Interviewer: A tryptophan sits on a strand at this site on the target, a bacterial JetD domain-containing protein from the Wadjet anti-phage system.

The target sequence: MYIFCHGYFTPKEVYFLKKLSLIVSKECEFLHWGDMDFGGISIFLFIKDRIFEKLMPYRMGVADFEEALKKDAGIPLKASTREKLQKKDAGLLTELKEAILESDKTIEQERLL

The starting 78-residue minibinder: MPPPRSAEELFRSIKELAEELGDDSRIYVEVEDNNSYIVIDGSYFVIVRIVDGKPRIYILDPKRLRRRAERIIRELRQ

Predicted complex (target, then binder):
Amino acid sequence: MYIFCHGYFTPKEVYFLKKLSLIVSKECEFLHWGDMDFGGISIFLFIKDRIFEKLMPYRMGVADFEEALKKDAGIPLKASTREKLQKKDAGLLTELKEAILESDKTIEQERLL
Amino acid sequence: MPPPRSAEELFRSIKELAEELGDDSRIYVEVEDNNSYIVIDGSYFVIVRIVDGKPRIYILDPKRLRRRAERIIRELRQ
């Protein structure tokens, strides 16, 4: 299975982001504002695990997802992606993962703007 | 090194960090008003914003379309 999250960041980009956390105050918030789909969940987990331990999701919660569905912004969850998502340990985004699987819908951030 | 004492000092430090990595890093830093916009080779987009006197870092999904990043930036400015 070719699942390289490597396409997210180069080693220099990871280094830059880690150094950025040292420049800012301890009160700095780190927020990920991404798509409410498998890709966005995967990117969030990668950044939190490898770069910013304090990372929190931003506007990627169940309430945000349900609001977007009410606005008819959802697109169908693809069958191939559904299987990958079911197997994914989504950490802090577990409730979002479950909402996606239950509704069979995903939300791209651009459709909300 | 010590934490920056002002927004200007913070954004200057961010610019210096990007310059330290050199041109081949493809990390570009722009500062506008109370924001620092970091573009990473179209694969990633980071926004550092001062909110209530504190820095907040928004990390956006690496969509390669400039228009998507610009829409997100407009939303954050409002």
């Amino acid at each position: 299975m070719y699942i390289f999250c490597h396409g997210y960041f180069t080693p220099k980009e990871v280094y830059f982001l880690k150094k950025l956390s040292l420049i800012v105050s301890k009160e700095c918030e780190f927020l990920h504002w991404g798509d409410m789909d498998f890709g966005g969940i995967s990117i969030f987990l990668f950044i939190k695990d490898r770069i910013f331990e304090k990372l929190m999701p931003y506007r990627m919660g169940v309430a945000d997802f349900e609001e977007a569905l009410k606005k008819d912004a959802g697109i169908p969850l693809k069958a191939s992606t559904r299987e990958k998502l079911q197997k994914k340990d989504a950490g802090l985004l577990t409730e979002l993962k479950e909402a996606i699987l239950e509704s069979d819908k995903t939300i791209e951030q651009e459709r909300l703007l | 090194m010590p934490p920056p004492r002002s927004a200007e000092e913070l954004f200057r430090s961010i610019k210096e960090l990007a310059e330290e990595l050199g041109d081949d890093s493809r990390i570009y830093v722009e500062v506008e008003d109370n924001n620092s916009y970091i573009v990473i080779d179209g694969s990633y987009f980071v926004i550092v914003r001062i909110v209530d006197g504190k820095p907040r870092i928004y990390i956006l999904d690496p969509k390669r379309l400039r228009r998507r990043a610009e829409r997100i930036i407009r939303e954050l400015r409002q």

How do they meet?

Designer: The binder's fourth strand pairs with target E29 to W33, its first helix lies against target F16 and I23, and its second covers W33. Nothing here has been made or assayed; structures and outcomes are all computed.

Interviewer: Each candidate edits the best binder so far, the parent. What about L to M at position 17, S to T at 25 and D to F at 61?

Designer: They are predicted to be tolerated, without gain, so the parent stays. Binder M17 adds target L20, and T25 leans on target K12. Binder F61 escapes the like charge of target D35 and bonds to W33's backbone, but loses hydrogen bonds to H32 and D35. These effects may cancel.

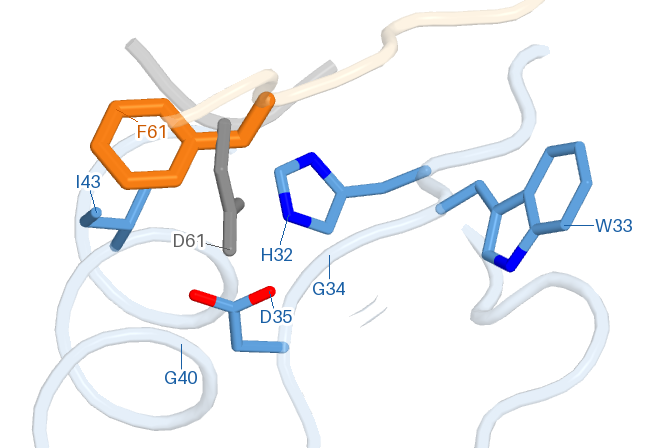
D to F at position 61 near target H32, W33 and D35, with the old side chain gray, the new orange and the target blue. Here and below, any dashes link polar atoms that lie close in one sampled model; only those that persist from model to model count as bonds in the text.

Interviewer: L to F at position 21, V to S at 46 and L to V at 76?

Designer: Predicted affinity falls. Binder F21 still meets target Y15 and F16 but loses a backbone hydrogen bond to K12. The smaller S46 and V76 leave target L17, L20 and W33, probably weakening nonpolar packing.

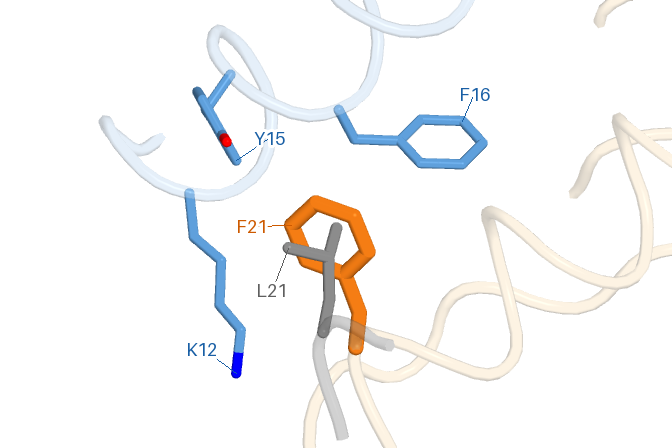
L to F at position 21, with target K12, Y15 and F16.

Interviewer: S to A at position 43 and I to Y at 57?

Designer: The calculation strongly disfavors them, finding no reliable complex. Binder S43 has no lasting contact, but I57 nestles among target L20, V24, C28 and F30, where tyrosine may be too bulky.

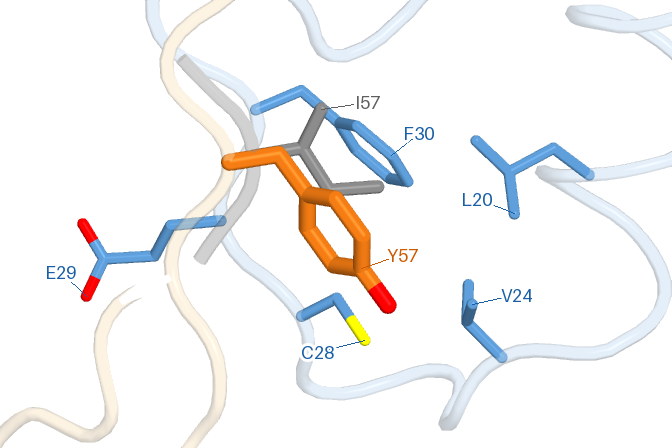
I to Y at position 57, with target L20, V24 and F30.

Interviewer: L to A at position 10 and R to Q at 56?

Designer: This ranks far worse, with no dependable placement. Neutral glutamine cannot keep binder R56's salt bridge to target E29. Binder L10 only grazes the target, but might support the fold.

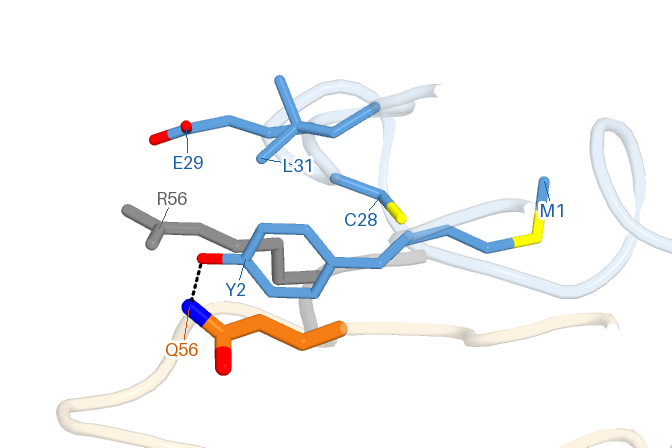
R to Q at position 56, with target E29 and L31.

Interviewer: V to R at position 46, K to Q at 54 and R to N at 71?

Designer: They are predicted to be severely damaging, leaving the binding mode uncertain. Arginine would bring charge near the target's oily L17 and L20. The others remove binder K54's salt bridge to target E27 and shorten the side chain resting on target L113.

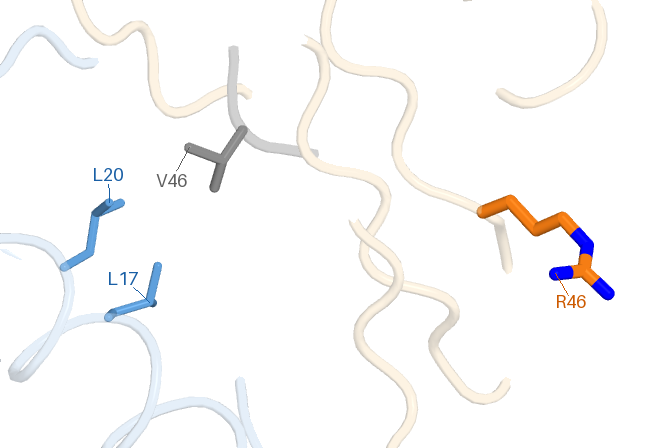
V to R at position 46, overlaid on the parent's pose near target L17 and L20.

Interviewer: P to V at position 4 and R to H at 71?

Designer: Predicted affinity holds about level, and neither is kept. Binder V4 in the opening loop merely brushes target I23, which proline rests against, while H71 preserves the contact with target L113.

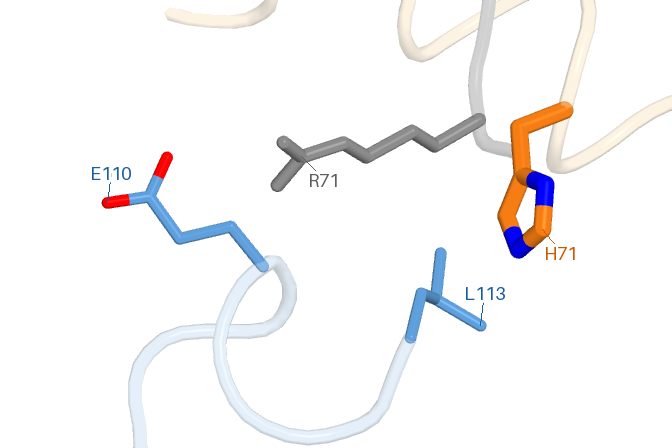
R to H at position 71, with target E110 and L113.

Interviewer: Y to F at position 58, K to A at 63 and R to Q at 68?

Designer: These are predicted to impair binding. Binder F58 retains target L31 and Y58, and neither residue at 63 engages the target. Binder Q68 trades a salt bridge with target D35 for hydrogen bonds to W33 and Q109. Tolerated candidates also lose that bridge, so the cause is unclear.

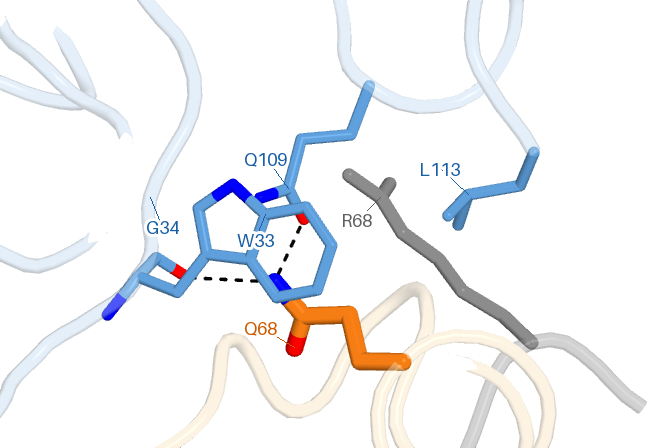
R to Q at position 68 near target W33 and Q109, with the old binder overlaid on the new pose.

Interviewer: L to K at position 60 and E to K at 75?

Designer: The candidate ranks level with the parent, which stays. Binder K60 still lies on target W33, plausibly through its carbon chain. Binder K75 gives up both W33 and the salt bridge to target R59, at little apparent cost.

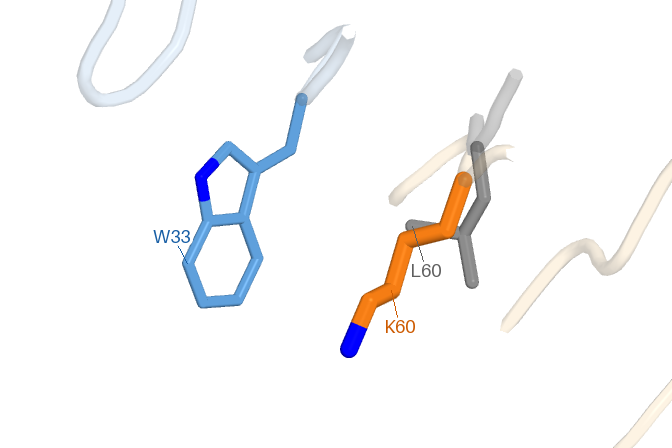
L to K at position 60, with target W33.

Interviewer: I to V at position 57 and I to V at 59?

Designer: They are predicted to improve binding, and this becomes the parent. Both keep the strand's backbone hydrogen bonds, though binder V57 loses target L20 and V59 loses target I47. Meanwhile binder L10 settles against target I23 and V24. Smaller strand-friendly side chains may let the surfaces seat better.

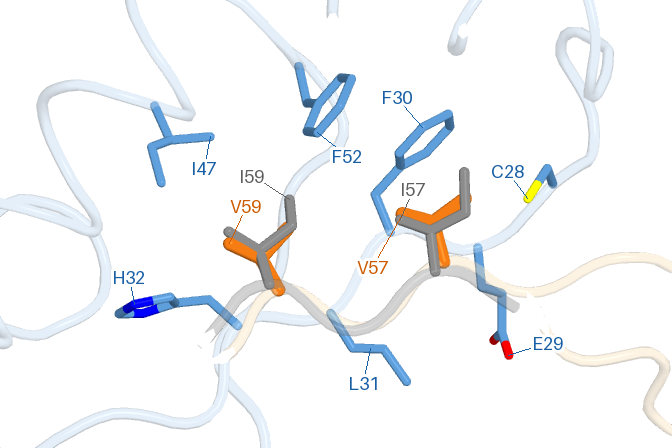
I to V at positions 57 and 59, with target F30, H32 and F52.

Interviewer: V to Y at position 57, Y to L at 58 and R to L at 71?

Designer: Predicted affinity falls sharply, and no convincing complex emerges. Tyrosine at binder 57 again suggests crowding near target V24 and F30, though the leucines also replace side chains touching target L31, Y58 and L113.

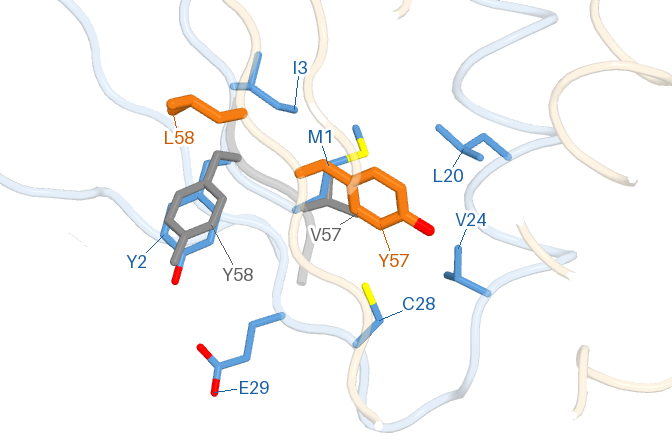
V to Y at position 57 and Y to L at 58, with target V24, C28 and E29.

Interviewer: S to A at position 25, P to R at 55 and R to E at 71?

Designer: This is heavily disfavored by the calculation, which cannot settle on a pose. Binder S25 only skims the target, but arginine may fit poorly where P55 meets target V24 and C28. Binder E71 could also be repelled by target E110.

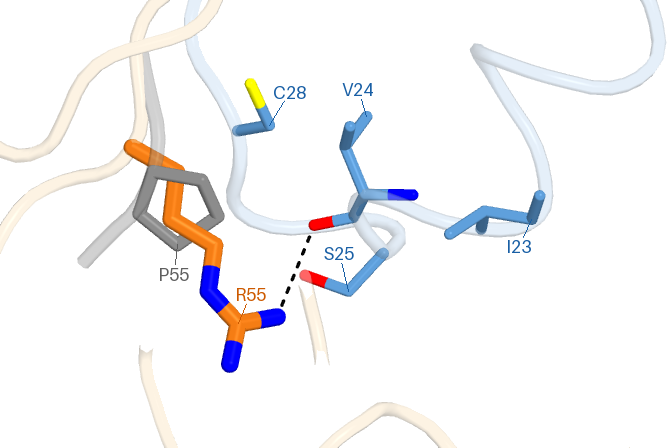
P to R at position 55, with target V24 and C28.

Interviewer: P to A at position 4 and D to L at 41?

Designer: The pair ranks far worse. Binder A4 forms a backbone hydrogen bond with target I23. Binder L41 removes a like charge near target E13 and packs against E13, F16 and L17, while binder I38 and I40 lose their contacts. This exchange doesn't clearly explain the drop.

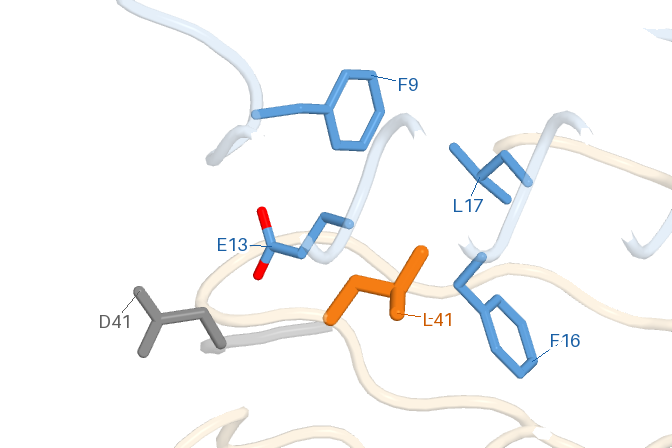
D to L at position 41, with target E13, F16 and L17.

Interviewer: D to L at position 41, P to Q at 55 and L to P at 65?

Designer: Together they are predicted to be advantageous, giving a new parent. Binder L41 packs as just described, and P65 stays clear of the target. Binder Q55 keeps target V24 and C28 and adds hydrogen bonds to the backbones of S25 and E29. Unlike proline, glutamine has a backbone NH, which may extend the strand pairing, but no edit is isolated.

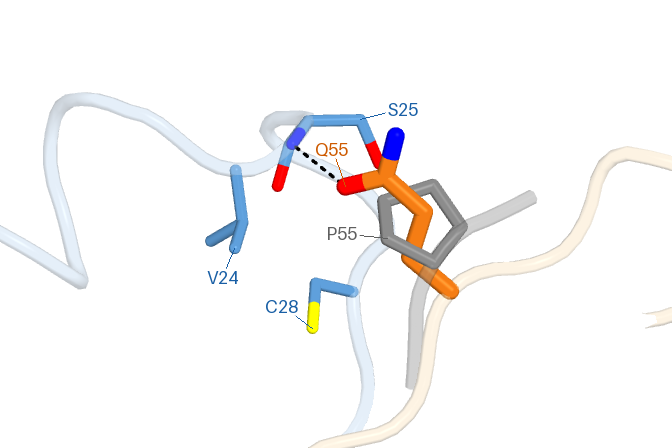
P to Q at position 55, with target V24, S25 and C28.

Interviewer: P to A at position 4 and Y to F at 44?

Designer: Predicted affinity falls. Binder position 4 is off the interface either way. On the third strand, binder Y44 rests on target Y8 and F9, whereas F44 leaves Y8 for E13, F16 and L17. Binder V59 also loses its backbone bond to target W33.

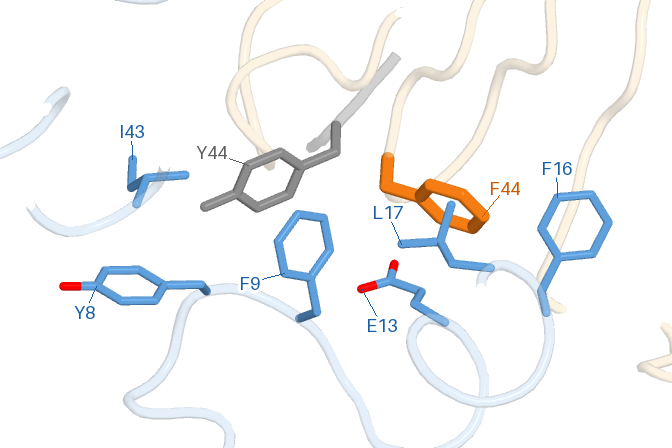
Y to F at position 44, with target Y8, F9 and F16.

Interviewer: Y to F at position 44 and V to W at 48?

Designer: These are predicted to impair binding greatly. Binder F44 again leaves target Y8. Binder W48 hardly reaches target V24, and its bulk may disturb neighbors, since binder L10 loses V24.

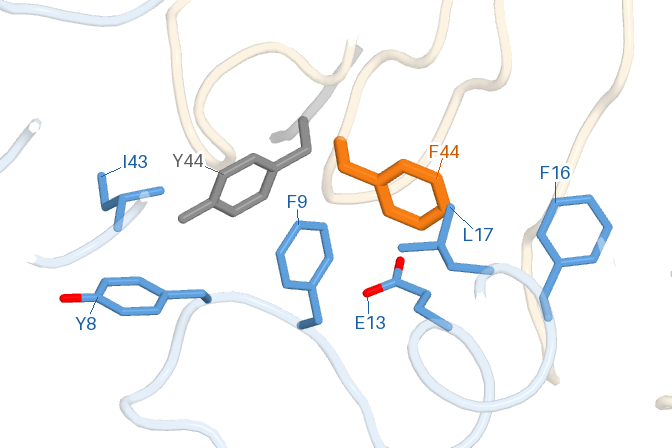
Y to F at position 44, with target F9, E13 and L17.

Interviewer: Y to F at position 44 and V to L at 46?

Designer: This ranks worse. Binder F44 keeps target Y8 and F9 and adds I43, while L46 packs more fully on target L17. Binder V59 loses target I47, which it reaches in this parent. Every F44 candidate trails, hinting that tyrosine's hydroxyl matters, though the contacts don't show why.

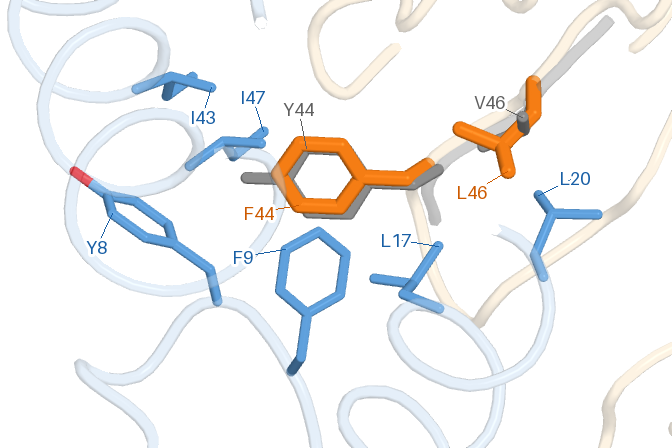
Y to F at position 44 and V to L at 46, with target Y8, F9 and L17.

Interviewer: Which design comes out best?

Designer: The one carrying binder L41, Q55, V57, V59 and P65. It ranks far better than the start, with a confidently predicted interface.

Its sequence: MPPPRSAEELFRSIKELAEELGDDSRIYVEVEDNNSYIVILGSYFVIVRIVDGKQRVYVLDPKRPRRRAERIIRELRQ

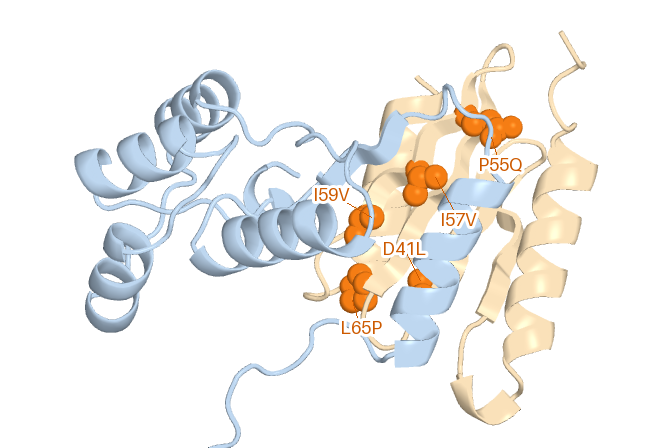
The final complex, target pale blue and binder pale orange, with changed side chains as orange spheres.

Interviewer: What does this target want?

Designer: The predictions favor a binder strand paired with target E29 to W33, with glutamine at 55, arginine at 56 facing E29, and compact valines at 57 and 59. They favor nonpolar binder side chains at 10, 14, 17, 21 and 41 along the target helix bearing F16, L20 and I23, tyrosine at 44 against target Y8 and F9, and isoleucine at 72 over W33. Judging from combined edits, they disfavor tyrosine at binder 57, tryptophan at 48, phenylalanine at 44, and arginine at 46 or 55.